# Antibody mutations at the interface with a Pseudonocardia core-binding domain protein

The target was the core-binding (CB) domain-containing protein from Pseudonocardia.

Target sequence: MEPQPVTEDPAGPADGVTNRLEPYVAWLATQIGDEATRRRYREVAEAFLRFSAADRGAPGTRGQRFVVAHRDRAAPETTRAAMDRLVEYDAVVRCTLPFDT

Starting antibody Fv, with the heavy chain (HC) and light chain (LC) each numbered sequentially: VH: QVQLVQSGAEVKKPGASVKVSCKGSGYNFDEYHIHWVRQAPGQRLEWIGEINPLFGFTKYNQKFKGRVTLTVDISASTAYMELSSLRSEDTAVYYCARLLLLRRPTGDSDIWGQGTLVTVSS VL: DVVMTQSPLSLPVTPGEPASISCRSSQSLLANNGINALNWYLQKPGQSPQLLIYGASNRFSGVPDRFSGSGSGTDFTLKISRVEAEDVGVYYCMQALQVPLTFGQGTKVEIK

Backbone model:
Amino acid sequence: MEPQPVTEDPAGPADGVTNRLEPYVAWLATQIGDEATRRRYREVAEAFLRFSAADRGAPGTRGQRFVVAHRDRAAPETTRAAMDRLVEYDAVVRCTLPFDT
Amino acid sequence: QVQLVQSGAEVKKPGASVKVSCKGSGYNFDEYHIHWVRQAPGQRLEWIGEINPLFGFTKYNQKFKGRVTLTVDISASTAYMELSSLRSEDTAVYYCARLLLLRRPTGDSDIWGQGTLVTVSS
Amino acid sequence: DVVMTQSPLSLPVTPGEPASISCRSSQSLLANNGINALNWYLQKPGQSPQLLIYGASNRFSGVPDRFSGSGSGTDFTLKISRVEAEDVGVYYCMQALQVPLTFGQGTKVEIK
Repeated sequence: MEPQPVTEDPAGPADGVTNRLEPYVAWLATQIGDEATRRRYREVAEAFLRFSAADRGAPGTRGQRFVVAHRDRAAPETTRAAMDRLVEYDAVVRCTLPFDT
Repeated sequence: QVQLVQSGAEVKKPGASVKVSCKGSGYNFDEYHIHWVRQAPGQRLEWIGEINPLFGFTKYNQKFKGRVTLTVDISASTAYMELSSLRSEDTAVYYCARLLLLRRPTGDSDIWGQGTLVTVSS
Repeated sequence: DVVMTQSPLSLPVTPGEPASISCRSSQSLLANNGINALNWYLQKPGQSPQLLIYGASNRFSGVPDRFSGSGSGTDFTLKISRVEAEDVGVYYCMQALQVPLTFGQGTKVEIK
């Protein structure tokens, strides 16, 4: 039985990306029942964090540039859907979402 | 212990830029937004903007948009505020803060840095 | 932007006496969930601001119960039932309903 959740990845997860996304993944589980969809959204979030860590461009266009850069891994519409959930989660963490919306 | 520690005072000439750092410790830095607020001498507190350290998402007070850039270095648990094209009216104490807003289920602390005086003089 | 207006701007007090500070917003701070998005802060001389009250009426952890907040919509009040010497400083209200977050002008409380 083998996935080691803290096994280091020589390319990127030494920065702790997977561990830092655990709160987001927990929130996704309250929002989306389909596990395959949650896995895709987590993978997009991980890729976005790694993209962001290396990105030297203007922060305001980072999301759009990521969608373009990620097109070899997922269709832009799929990537955009996952990114919309990140934006929604960001509002939750900020504690500014109206309780009724 | 949870704290935010800012870089030291700066003296700048008009037209220059300044970059203030804000290092968080004692908590998971990427779990909370960092807000930036300034206070010119004798003036009210003025919100500059905020950043989500985990995703890098920002919001800016439109008064400063175009001159302010918020960034983070997650590995250093440090947020930065850079203000460009400085004017004498930008002379102020600049704070970073982890603000308690409407809904925070854990009762998290409202934590402010010690402030960084930026003086812009000709 | 939501404009926050405090009164009075200066409040000399005698220790042991009550104090009351008013804050008015240019639009309602009542969110859809029934919570008023208003915080009160104290900035003591030479210090960073510290939170006193959040959501109009909730005392932050460690804040003495002589501080109380009330109000709804556009009109809010901070009361100090018996002012102590350690309460001197500038009090600010802040709206947290929408970006940009905005503060009142401040009310300087000082011992007469």

All structures and binding effects described here were predicted by computation, and none was measured.

## The first loop of each chain

The first design carried LC N32S, in CDR-L1, and ranked about level with the starting sequence. LC Asn32 had only grazed target Pro98 and Asp100, and the shorter serine made no consistent contact. Although the antibody shifted on the target, those marginal contacts seemed to matter little. The starting design remained the parent sequence, the one on which further mutations were made.

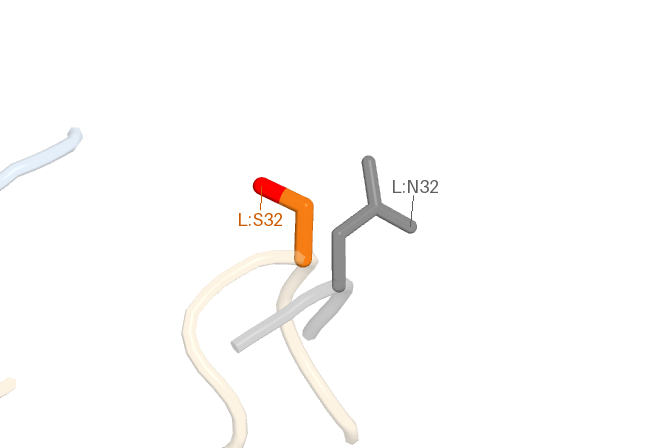
LC N32S is shown with the old binder laid onto the new pose, the old side chain gray and the new one orange; target residues, blue in close-ups, were too distant to draw. Only one of the repeated predictions is pictured each time, with dashes for its possible hydrogen bonds; the discussion ignores those that don't recur across predictions.

HC E31G in CDR-H1 and HC T106S in CDR-H3, made together, were predicted to strengthen binding greatly. HC Glu31 had brushed target Pro23 and Val93, while glycine kept only the light touch on Val93. Neither residue at HC 106 had a lasting contact. The antibody repositioned, and HC His33 came to rest against target Asp90 and Val93. Losing a charged side chain may have let CDR-H1 settle closer, but this design alone could not separate the mutations. Both entered the parent sequence.

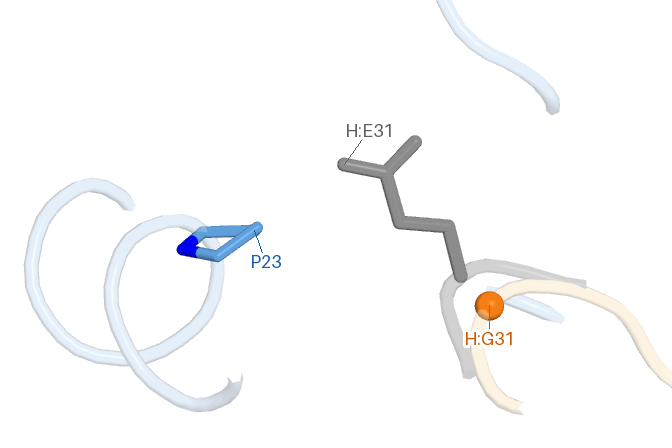
HC E31G is shown beside target Pro23.

## The CDR-H3 loop

With HC R104Y, the design ranked far lower than the parent sequence. HC Arg104 had no regular partner on the target, and the tyrosine only skimmed target Leu97 and Pro98. These contacts did not explain so large a drop, though the lost charge or the bulk of a rigid ring could have contributed.

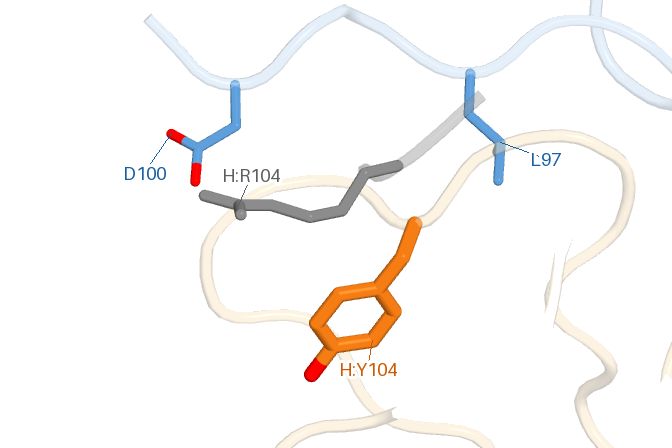
HC R104Y is shown with target Leu97 and Asp100.

The calculation disfavored HC L99F, at the base of CDR-H3. Neither leucine nor phenylalanine held a contact with the target, yet the antibody moved. The effect was presumably indirect, perhaps because the larger ring altered the packing that supported the loop.

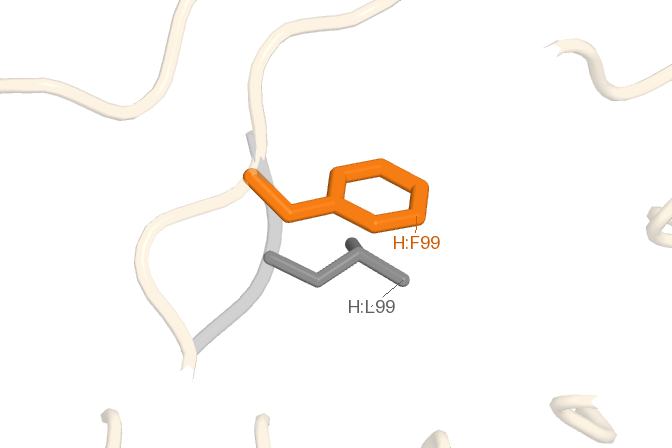
HC L99F is shown with no target residue near enough to draw.

## CDR-H1 and the target helices

The next design combined HC D30K and HC H33Q and was predicted to weaken binding severely. In the parent sequence, HC Asp30 formed a salt bridge with target Arg20, while HC His33 hydrogen-bonded to target Asp90 and lay against Asp90, Val93 and Arg94. The mutant could not be placed reliably on the target. Lysine would face a like charge, and glutamine would lack the flat histidine ring, so either mutation or both could have been responsible.

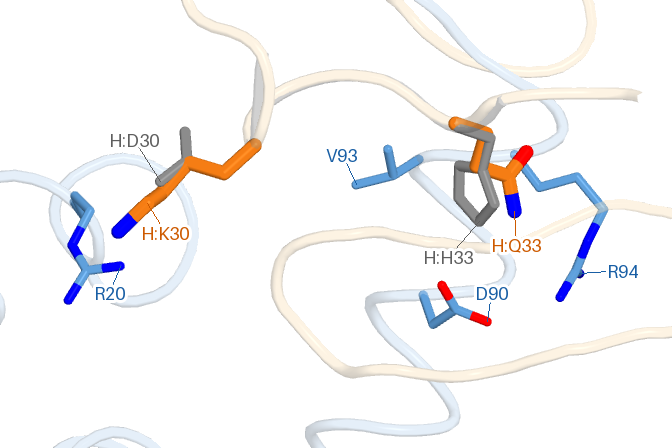
HC D30K and H33Q are laid onto the parent's pose, with target Arg20, Asp90, Val93 and Arg94.

## CDR-H3 and the target's C-terminal tail

HC L100S left the ranking essentially unchanged and was not kept. Neither the hydrophobic leucine nor the small, polar serine engaged the target consistently, which may explain the tolerance. A close approach between the positive charges of HC Lys59 and target Arg94 disappeared, without evident benefit.

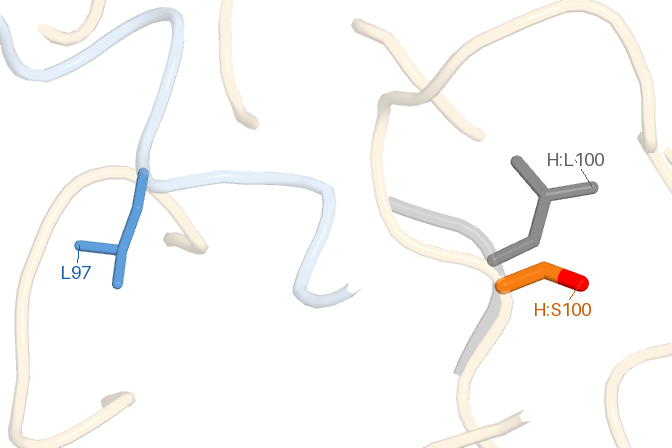
HC L100S is shown near target Leu97.

Reversing a charge with HC R103E was predicted to weaken binding. HC Arg103 had lightly touched target Thr96 and Leu97, whereas glutamate leaned on target Cys95. The new contact apparently failed to compensate for something the arginine supplied, possibly its reach or its positive charge.

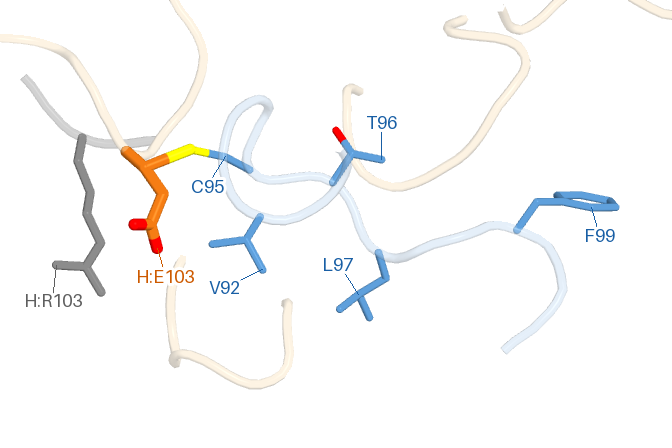
HC R103E is shown with target Val92, Cys95, Thr96, Leu97 and Phe99.

At the same position, HC R103V ranked lower than the parent sequence. Valine made glancing contact with target Thr96 and Pro98, in place of Thr96 and Leu97, and the antibody shifted. Because an acidic and a neutral replacement both fared worse, losing arginine was a simpler explanation than repulsion of glutamate alone. HC Arg103 stayed.

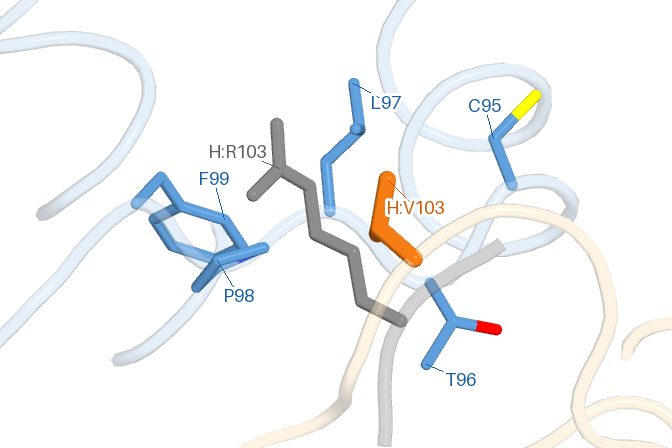
HC R103V is shown along the target stretch from Cys95 to Phe99.

HC S106T, which restored the original threonine, made no appreciable difference to predicted binding. Neither side chain had a steady hold on the target, although a backbone hydrogen bond appeared between HC Leu102 and target Cys95. This design differed from the start only by HC E31G, so it pointed to the glycine as the source of the earlier large gain. The parent sequence kept HC Ser106.

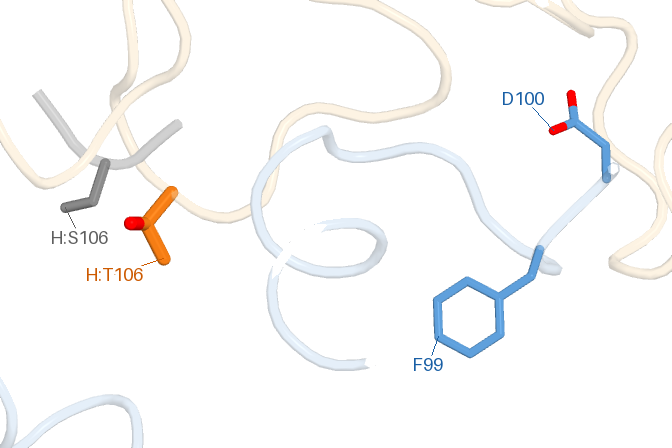
HC S106T is shown with target Phe99 and Asp100.

## CDR-H1 and CDR-H2 on the helical surface

HC H33W was strongly disfavored by the calculation. Histidine had fitted against target Asp90, Val93 and Arg94 while hydrogen-bonding to Asp90, but with tryptophan no dependable arrangement of the complex emerged. Tryptophan can also donate a hydrogen bond, yet its fused rings need more room and place the donor differently. The site probably could not accommodate that change.

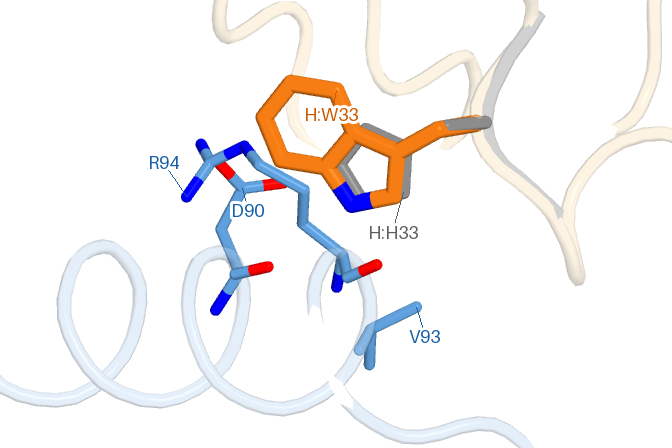
HC H33W is superimposed on the parent's pose, beside target Asp90, Val93 and Arg94.

In CDR-H2, HC G56V ranked higher than the parent sequence. HC Gly56 had made no persistent contact, but now the backbones of HC Val56 and its neighbor Phe55 hydrogen-bonded to target Arg62. Valine restricts the backbone much more than glycine does, so it may have held the loop in a shape that offered carbonyl oxygens to the arginine. The mutation was carried forward.

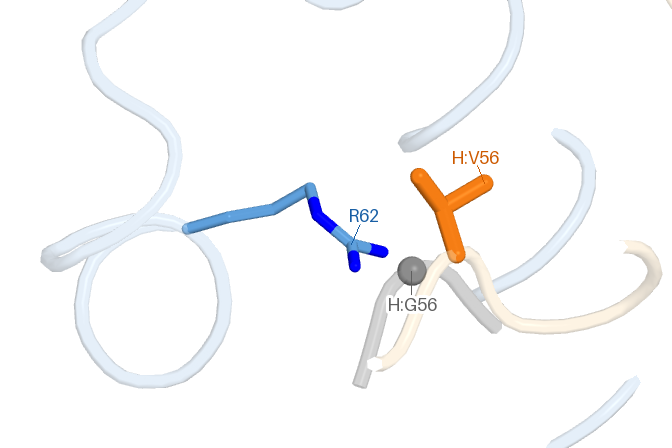
HC G56V is shown with target Arg62.

Nearby, HC L54V was predicted to weaken binding sharply. HC Leu54 had rested against target Arg20 and Leu49, whereas valine reached only Arg20. The salt bridge from HC Asp30 to target Arg20 was also lost, as was the packing of HC His33 against target Asp90. Valine is hydrophobic too, but it is shorter and branches closer to the backbone, which suggested that leucine's reach helped seat both loops.

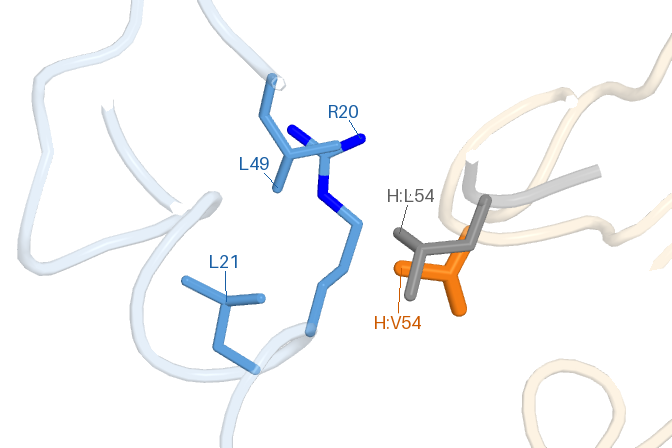
HC L54V is shown with target Arg20, Leu21 and Leu49.

## CDR-H3 where the target helix meets the tail

A design pairing HC L99E with HC L102F ranked far lower. In the parent sequence, HC Leu99 had no stable target contact, while HC Leu102 lay against target Thr96 and shared a backbone hydrogen bond with target Cys95. The mutant gave no trustworthy model of the complex. A charge at the loop's base or a bulky ring beside that bond might have disturbed CDR-H3, but their effects could not be separated.

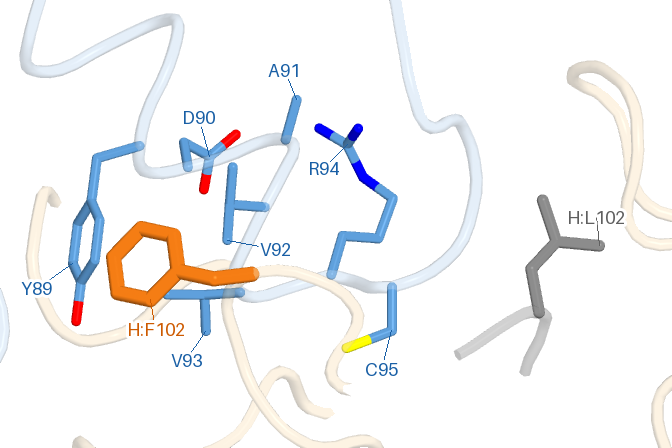
HC L102F is laid onto the parent's pose, alongside target residues Tyr89 through Cys95.

## CDR-H2 around target Asp90

The calculation heavily disfavored HC N52S. Both asparagine and serine hydrogen-bonded to target Asp90, but the surroundings changed. HC His33 lost its packing against target Val93, and HC Phe55 left target Phe48 while gaining contact with Asp90. The shorter serine may have kept its hydrogen bond only at the expense of its neighbors' fit.

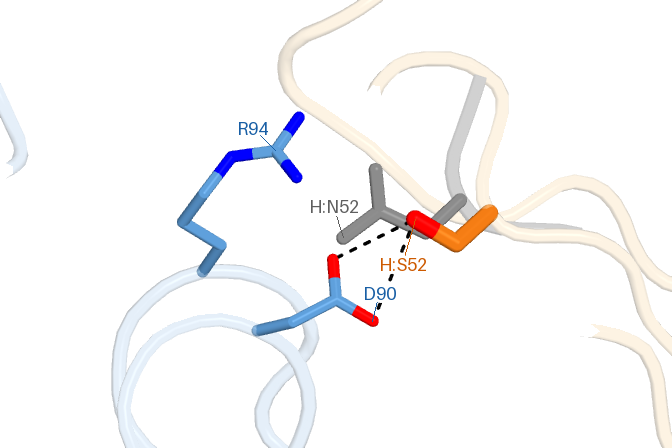
HC N52S is shown with target Asp90 and Arg94.

HC F57L ranked far below the parent sequence. The ring of HC Phe57 had spanned target Phe48, Val87 and Asp90, and leucine retained only Asp90. Added packing between HC Leu102 and target Cys95 did not make up the difference. This hydrophobic patch appeared to need a broader surface than leucine offered.

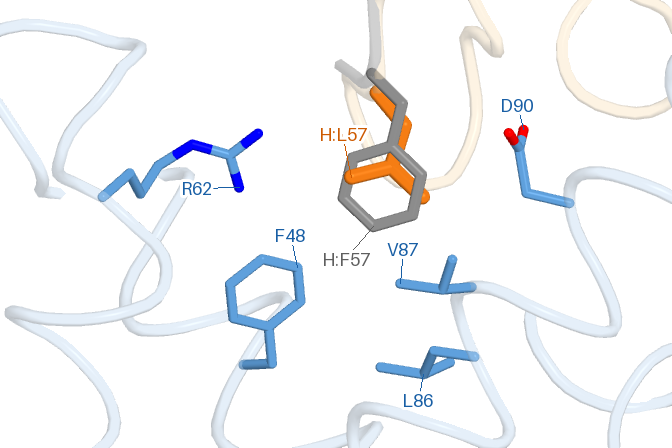
HC F57L is shown among target Phe48, Arg62, Leu86, Val87 and Asp90.

## The loops around target Val93 to Thr96

Together, HC G31D and HC L101V were predicted to weaken binding greatly. HC Gly31 had just reached target Val93, and aspartate made no lasting contact. HC Leu101 had nestled against target Cys95 and Thr96, whereas valine merely brushed Cys95. A cost for an acidic residue at HC 31 would fit the earlier glutamate result, but the lost leucine packing was also a plausible cause.

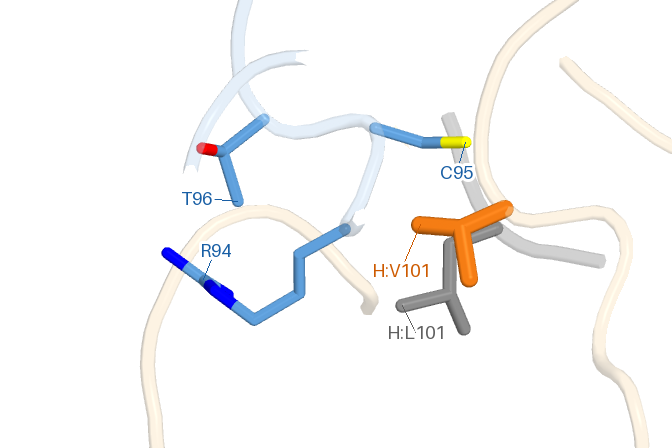
HC L101V is shown with target Arg94, Cys95 and Thr96.

In CDR-L3, LC A96F ranked about the same as the parent sequence and was not retained. Alanine had grazed target Thr96, and phenylalanine reached target Arg94, Cys95 and Thr96 just as loosely. HC Leu102 gained packing with target Cys95, while HC His33 lost it with target Asp90. The extra bulk seemed to find room without finding a snug fit.

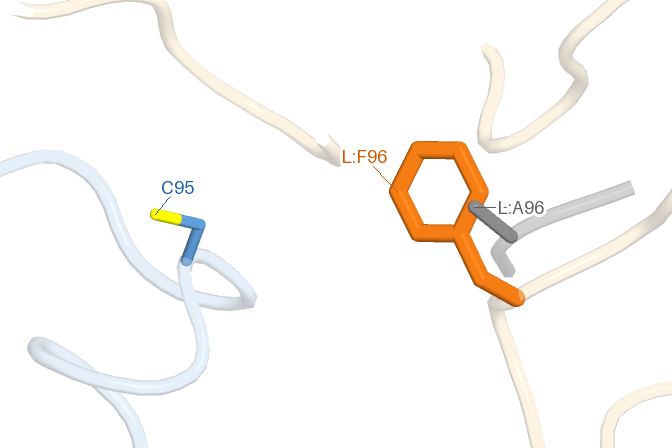
LC A96F is shown beside target Cys95.

In the same loop, LC V99L was predicted to strengthen binding. LC Val99 had made no consistent contact, but the longer leucine pressed against target Arg94, and HC Leu102 gained contact with target Leu97. An arginine has a hydrocarbon stem as well as a charged tip, so leucine plausibly added nonpolar packing while HC Glu50 paired with the charge. The mutation was kept.

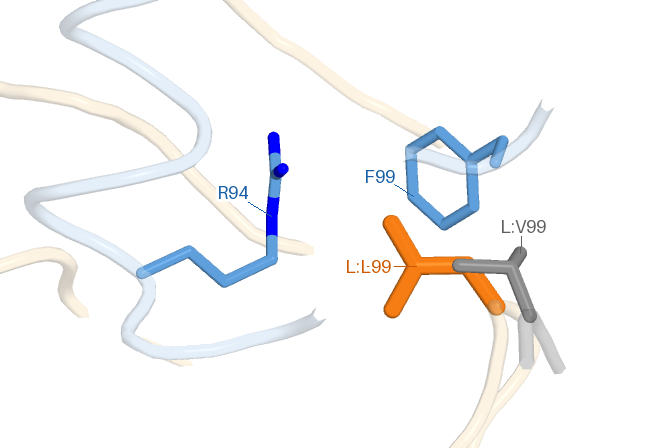
LC V99L is shown with target Arg94 and Phe99.

## The interface as a whole

The best design carried HC E31G, G56V and T106S together with LC V99L. It ranked far higher than the start, and its interface was predicted with confidence.

Final sequence: VH: QVQLVQSGAEVKKPGASVKVSCKGSGYNFDGYHIHWVRQAPGQRLEWIGEINPLFVFTKYNQKFKGRVTLTVDISASTAYMELSSLRSEDTAVYYCARLLLLRRPSGDSDIWGQGTLVTVSS VL: DVVMTQSPLSLPVTPGEPASISCRSSQSLLANNGINALNWYLQKPGQSPQLLIYGASNRFSGVPDRFSGSGSGTDFTLKISRVEAEDVGVYYCMQALQLPLTFGQGTKVEIK

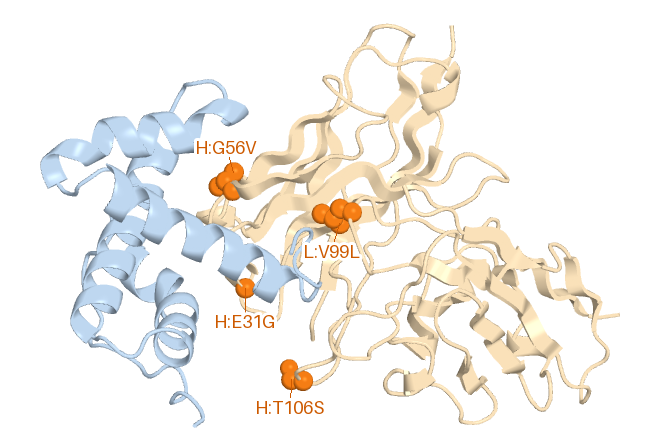
The whole final complex is shown with the target pale blue, the binder pale orange and the side chains that differ from the start as orange spheres.

The predictions favored large hydrophobic side chains in CDR-H2 against the target's helices. HC Leu54 met target Arg20 and Leu49, and HC Phe57 covered target Phe48, Leu86, Val87 and Asp90. Between them, HC Phe55, which was never mutated, contacted target Leu21, Phe48, Leu49, Leu86 and Tyr89. Valine was preferred to glycine at HC 56, where the backbone bonded to target Arg62.

Beside this patch, the favored design gave target charges polar partners: HC His33 and Asn52 for target Asp90, HC Asp30 for target Arg20, and HC Glu50 for target Arg94, although that glutamate also lay near the like charge of target Asp90. The calculation preferred glycine at HC 31 and leucine at LC 99. Along the target's tail, it favored a CDR-H3 that kept HC Leu101, Leu102, Arg103 and Arg104.

The changes to avoid, by these predictions, were smaller side chains at HC 52, 54 or 57, tryptophan at HC 33, an acidic residue at HC 31, and replacement of HC Leu99 or the CDR-H3 arginines, however slight their contacts looked. The substitutions tried at HC 100, HC 106, LC 32 and LC 96 were tolerated but brought no predicted gain.